Researcher: The target is a MerR family transcriptional regulator from Actinocatenispora: MTELLDIAEVARRSGVSASALRFYERKGLLEADARHGLRRAYRPEVLARLARIRAAQTAGFTLRQIAEILADRPADAALRRLLRDQATTIDAQIERLTEIRDGLRHATTCRHQPLSTCPHFLAAGTDAHR

The starting nanobody, numbered sequentially along its chain, is: QVQLQESGGGLVQAGGSLRLSCAASGRTDLIDSEGWYRQAPGKERELVATISDDGSTNYADSVRGRFTIARDNAKNTVYLQMNSLNPEDTAVYYCNARAMNSRTEIYEDYWGQGTQVTVSS

Modeller: Every structure and outcome here is a computed prediction, not a laboratory measurement.

Researcher: The binder's Asp53, in CDR2, forms a salt bridge with target Lys27. Would mutating aspartate 53 to glutamine strengthen the predicted grip?

Modeller: No, it weakens it greatly, and no reliable bound arrangement emerges. Glutamine is polar but neutral, so the missing charge may be responsible.

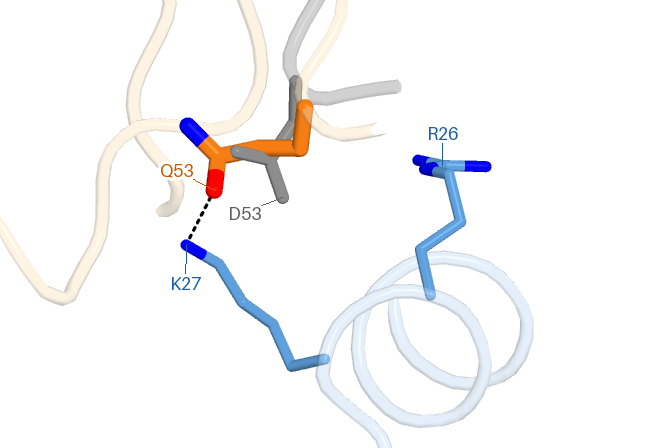
Aspartate 53 to glutamine beside target Arg26 and Lys27, with the old side chain gray, the new one orange and target residues blue. Here and below, any dashes link polar atoms that lie close in one sampled model; some don't hold up in repeat predictions, and the text doesn't count them.

Researcher: Does replacing that same bridging residue, aspartate 53 to isoleucine, hurt binding?

Modeller: Yes, predicted binding falls. Ile53 rests against target Arg26 and Lys27, while the binder's Glu105 gains contact with target Ala20 but loses its hydrogen bond to Tyr24. Hydrophobic packing apparently replaces the bridge only partly.

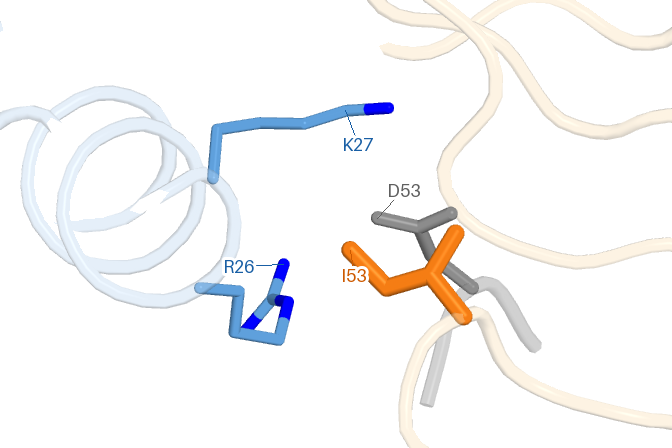
Aspartate 53 to isoleucine, with target Arg26 and Lys27.

Researcher: Could aspartate 53 to glutamate, together with methionine 100 to glutamate, tighten the hold? Met100, in CDR3, lies against target Ala20 and Phe23.

Modeller: No, the modelled hold is far looser, with no dependable placement. The longer acid may fit poorly at 53, or a charge may not suit the nonpolar patch at 100. This candidate cannot separate them.

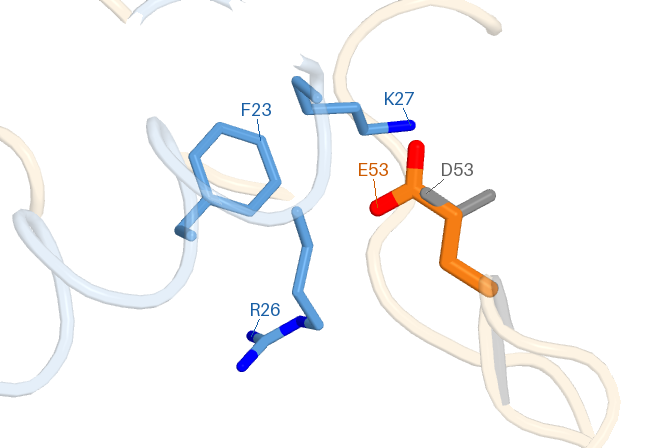
Aspartate 53 to glutamate, laid onto the parent's pose, with target Phe23, Arg26 and Lys27.

Researcher: In CDR1, the backbone of Ile31 hydrogen-bonds to target Lys27. Would isoleucine 31 to arginine strengthen the grip?

Modeller: No, the predicted grip is much weaker and the docking becomes uncertain. Arginine has the same backbone, so I suspect its positive charge, near a positive part of the target.

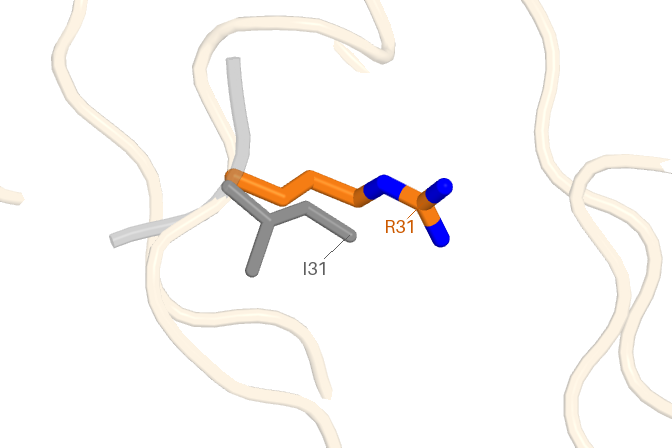
Isoleucine 31 to arginine, with no target residue close enough to draw.

Researcher: Arg103, in CDR3, has no consistent contact with the target. Does arginine 103 to isoleucine hurt binding?

Modeller: No, it is predicted to help, and this becomes the parent sequence. Ile103 makes no lasting contact either, though Glu105 now meets target Ala20. The contacts explain little, but shedding a positive charge may suit this basic surface.

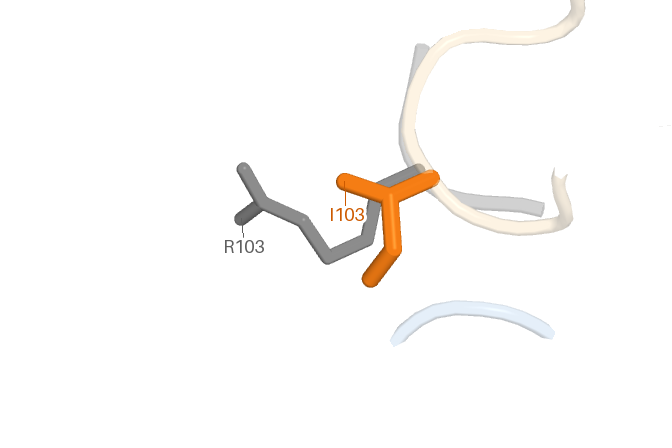
Arginine 103 to isoleucine, with no target residue near enough to show.

Researcher: Its neighbour Ser102 only grazes target Gln57. Could serine 102 to proline give a tighter hold?

Modeller: Yes, the computed hold is tighter, so the parent sequence takes this mutation too. Pro102 still just brushes Gln57, and the binder's Asp29 stops packing against target Thr62. Proline restricts the backbone, so it may steady the loop in a useful shape.

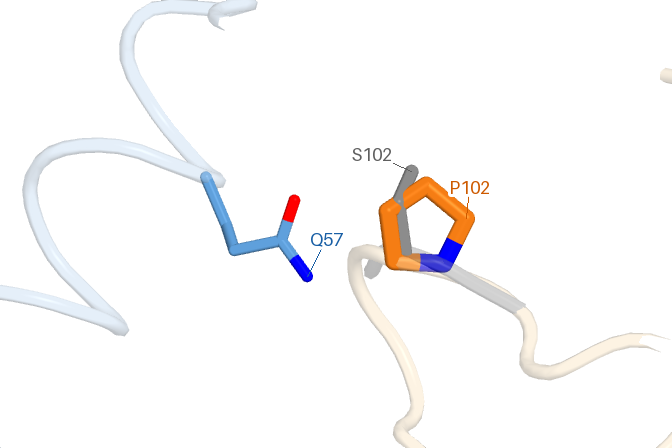
Serine 102 to proline, with target Gln57.

Researcher: Asp29, in CDR1, hydrogen-bonds through its backbone to target Lys27, and also bonds to the backbone of target Leu63. Would aspartate 29 to isoleucine strengthen the grip?

Modeller: No, the predicted grip weakens sharply, leaving no trustworthy pose. Isoleucine's side chain cannot accept a hydrogen bond, which probably removes the anchor on Leu63.

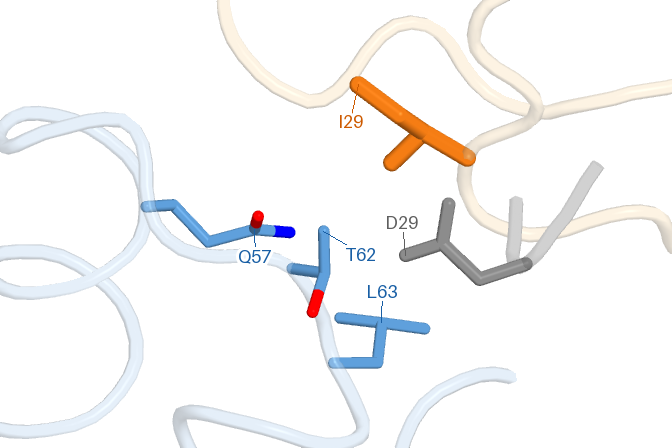
Aspartate 29 to isoleucine, overlaid on the parent's pose, with target Gln57, Thr62 and Leu63.

Researcher: Back at the bridge to target Lys27, does aspartate 53 to serine hurt binding?

Modeller: Yes, badly, in the prediction. Ser53 hardly reaches target Arg26 and Lys27, and Glu105 swaps its bond to target Tyr24 for one to Ser17. Serine seems to offer neither aspartate's charge nor isoleucine's packing, though glutamine's result shows that size alone is insufficient.

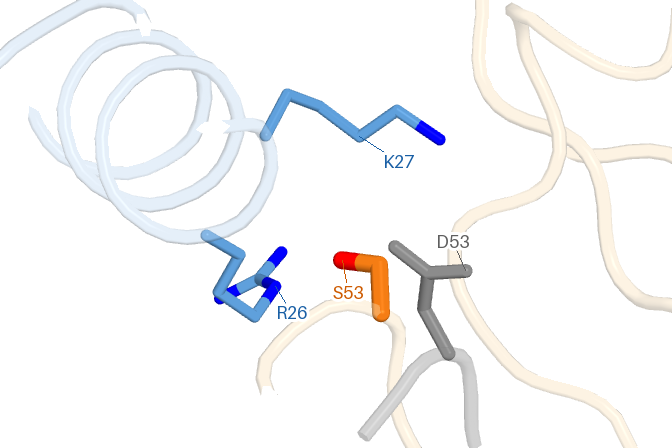
Aspartate 53 to serine, with target Arg26 and Lys27.

Researcher: Glu105, in CDR3, touches target Ala20, hydrogen-bonds to Tyr24 and forms a salt bridge with Arg54. Could glutamate 105 to tyrosine tighten the hold?

Modeller: No, the expected hold is far looser, and the binder finds no convincing position. A bulky neutral ring probably cannot replace an acid that serves two polar partners.

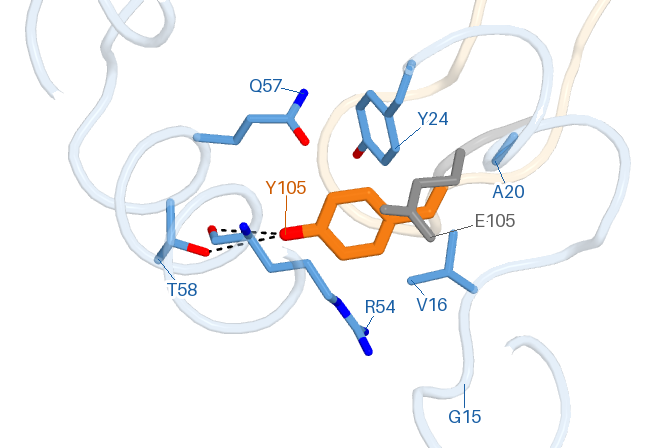
Glutamate 105 to tyrosine, with target residues including Ala20, Tyr24 and Arg54.

Researcher: The binder's Arg27, in CDR1, leans on target Thr62. Would arginine 27 to glutamine strengthen the grip?

Modeller: No, the modelled grip is much weaker. Gln27 keeps no stable contact, and Glu105 leaves target Tyr24 for Val16 and the Ser17 backbone. Arginine's reach may help seat the binder, so removing positive charge does not always pay.

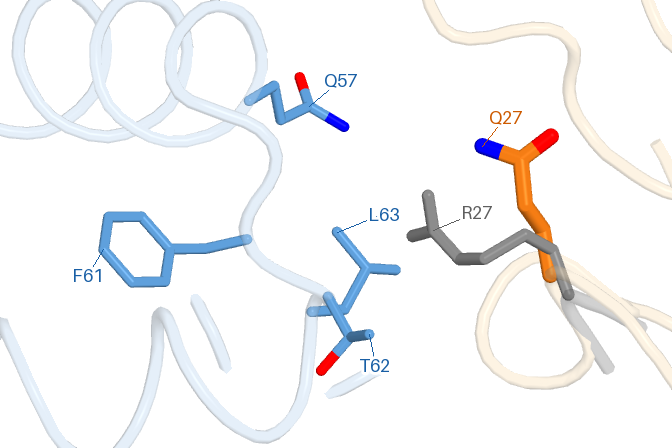
Arginine 27 to glutamine, with target Gln57, Phe61, Thr62 and Leu63.

Researcher: Returning to the residue that bonds to target Lys27 and Leu63, does aspartate 29 to arginine hurt binding?

Modeller: Yes, predicted binding drops steeply, with no credible complex. Like isoleucine, arginine lacks the side-chain acceptor that the Leu63 backbone appears to need.

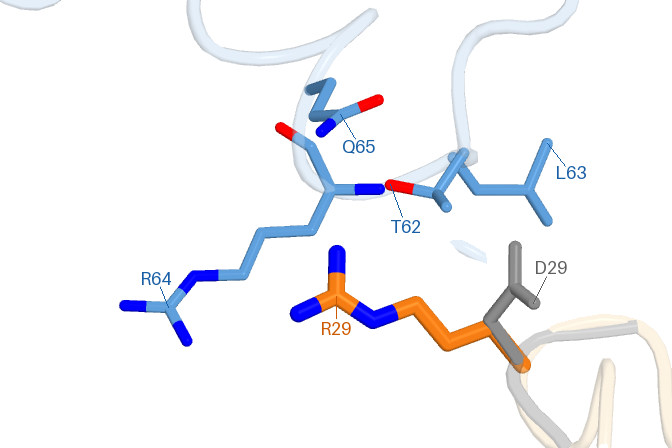
Aspartate 29 to arginine, placed on the parent's pose, with target Thr62, Leu63, Arg64 and Gln65.

Researcher: In the parent's CDR3, Ile103 now skims target Gln57 and Thr58, while Tyr107 lies against Phe23 and hydrogen-bonds to Arg26. Could isoleucine 103 to proline, with tyrosine 107 to glutamate, tighten the hold?

Modeller: No, the computed hold is far looser. Glu107 forms a salt bridge with Arg26 but leaves Phe23, and Pro103 has no regular partner. The binder's Arg27 also loses target Thr62, and Glu105 trades Tyr24 for Ser17. Either mutation could be responsible, but a new salt bridge evidently guarantees nothing.

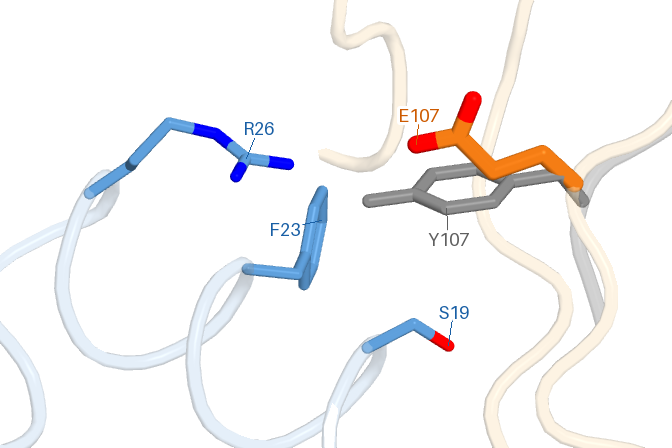
Tyrosine 107 to glutamate, with target Ser19, Phe23 and Arg26.

Researcher: Would isoleucine 31 to methionine, where the backbone bonds to target Lys27, strengthen the grip?

Modeller: No, predicted binding stays roughly where it is, and the parent sequence is unchanged. Met31 keeps that bond, though the binder's Asp32 loses contact with target Phe23. This position seems to tolerate another nonpolar side chain.

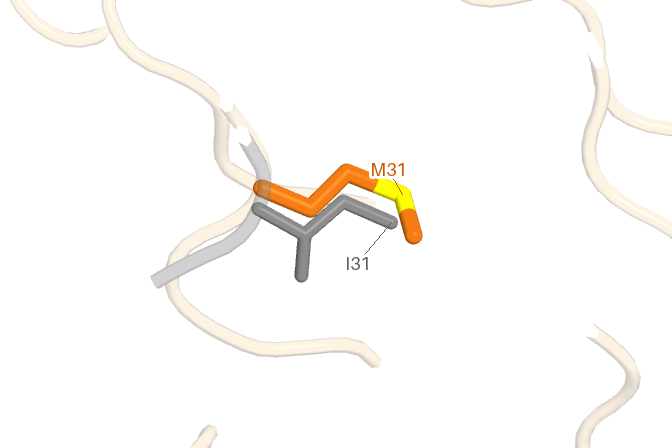
Isoleucine 31 to methionine, with no target residue within drawing range.

Researcher: In the parent's CDR1, Asp32 sits against target Phe23 and forms a salt bridge with Arg26. Does aspartate 32 to tryptophan hurt binding?

Modeller: Yes, severely, according to the prediction, and no clear binding mode remains. Tryptophan gives up the charge pair, and its large ring may crowd the site.

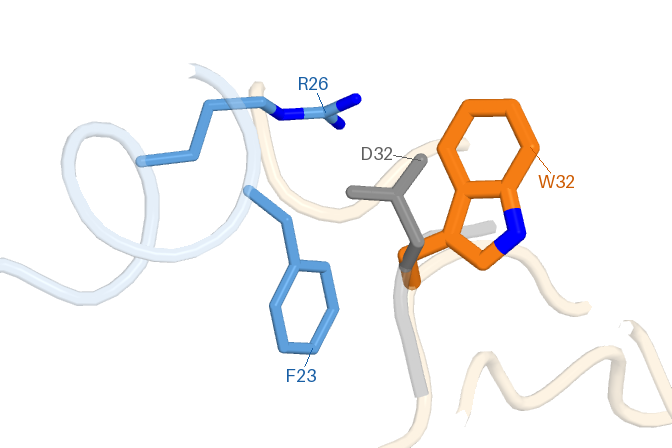
Aspartate 32 to tryptophan, with target Phe23 and Arg26.

Researcher: Met100 covers target Ala20 and Phe23, and Glu105 engages Ala20, Tyr24 and Arg54. Could methionine 100 to phenylalanine, plus glutamate 105 to histidine, tighten the hold?

Modeller: No, the modelled hold is much looser and the placement unreliable. Losing the acid at 105 could suffice, as the tyrosine candidate suggests, so phenylalanine's own effect is unknown.

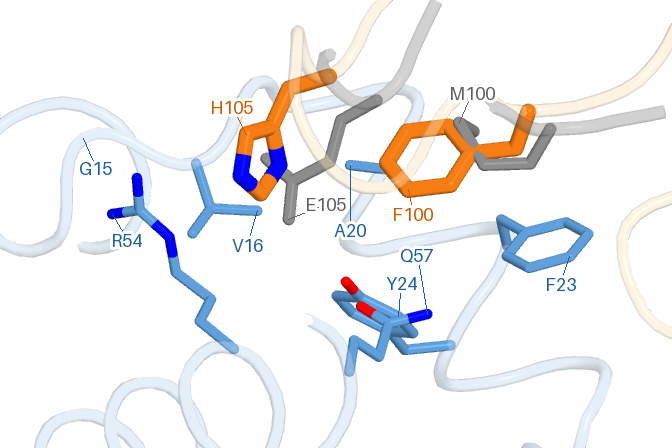
Glutamate 105 to histidine and methionine 100 to phenylalanine, with target residues including Ala20, Phe23, Tyr24 and Arg54.

Researcher: Would tyrosine 107 to histidine, at the contact with target Phe23 and Arg26, strengthen the grip?

Modeller: No, the predicted grip weakens greatly. His107 holds no persistent contact, and Glu105 loses target Ala20, Tyr24 and Arg54. The smaller, more polar ring may pack too poorly to keep CDR3 seated.

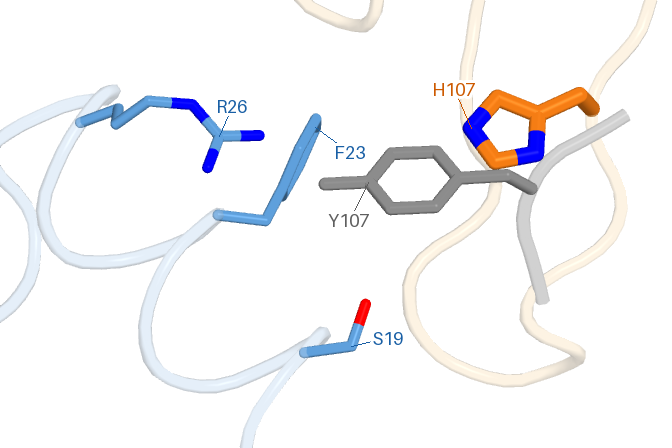
Tyrosine 107 to histidine, with target Ser19, Phe23 and Arg26.

Researcher: Does isoleucine 31 to leucine, with tyrosine 107 to phenylalanine, hurt binding? Ile31 has its backbone bond to target Lys27, and Tyr107 meets Phe23 and Arg26.

Modeller: No, the pair is predicted to help, and both enter the parent sequence. Leu31 keeps the backbone bond. Phe107 cannot hydrogen-bond to Arg26, but nestles against target Ser19, Ala20 and Phe23. The binder's Met100 also reaches target Tyr24, Asp29 regains Thr62, and Glu105 shifts its packing from Ala20 to Val16. Better nonpolar packing is plausible, though neither mutation can be credited alone.

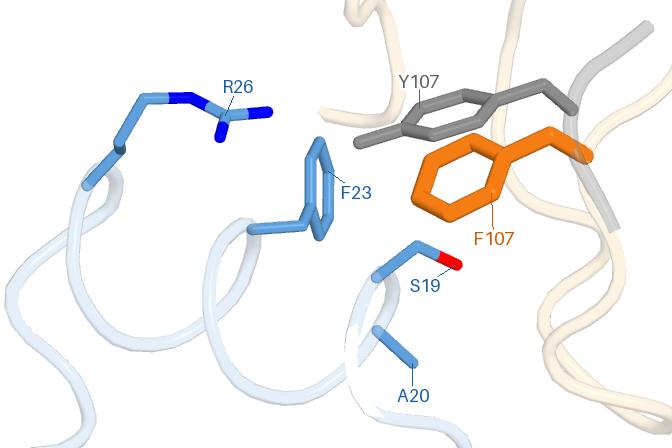
Tyrosine 107 to phenylalanine, with target Ser19, Ala20, Phe23 and Arg26.

Researcher: Asp32 still touches target Phe23 and pairs with Arg26. Could aspartate 32 to proline tighten the hold?

Modeller: No, the predicted hold is looser. Pro32 stays against Phe23, but Asp53 switches its salt bridge from target Lys27 to Arg26, and the binder's Asp29 and Leu31 lose their backbone bonds to Lys27. Removing the acid seems to cost Lys27 its partners too, perhaps because proline also reshapes CDR1.

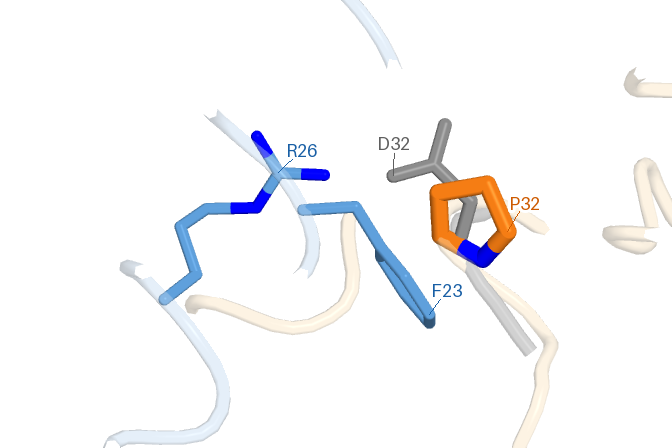
Aspartate 32 to proline, with target Phe23 and Arg26.

Researcher: Which design is best overall?

Modeller: The one carrying Leu31, Pro102, Ile103 and Phe107. It has a confidently modelled interface and is predicted to bind far better than the start. Its sequence is: QVQLQESGGGLVQAGGSLRLSCAASGRTDLLDSEGWYRQAPGKERELVATISDDGSTNYADSVRGRFTIARDNAKNTVYLQMNSLNPEDTAVYYCNARAMNPITEIFEDYWGQGTQVTVSS

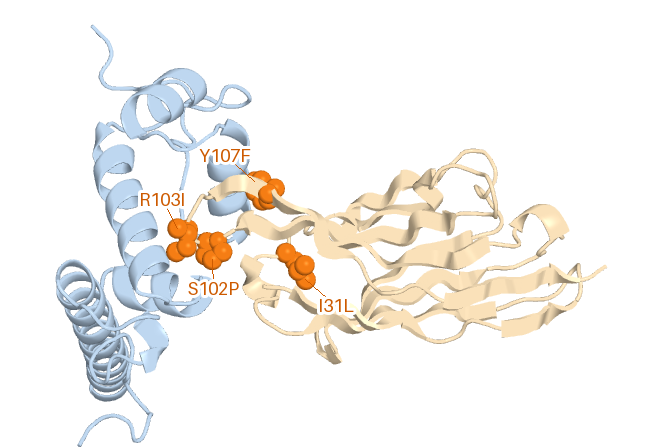
The whole final complex, with the target pale blue, the binder pale orange and side chains that differ from the start as orange spheres.

Researcher: What does this target want from a binder?

Modeller: The predictions favor acids at four binder positions: Asp29 for the target's Leu63 backbone, Asp32 for Arg26, Asp53 for Lys27, and Glu105 for Tyr24 and Arg54. They favor nonpolar packing around target Ala20 and Phe23, supplied by Met100 and Phe107, and the binder's long Arg27 against target Thr62. Position 31 suits a nonpolar side chain, with its backbone bonding to target Lys27. At the edge of the interface, proline at 102 and isoleucine at 103 are preferred, despite little direct contact.

The predictions argue against neutralizing any of those four acids, putting arginine at 29, 31 or 103, or replacing the six-membered ring at 107 with histidine.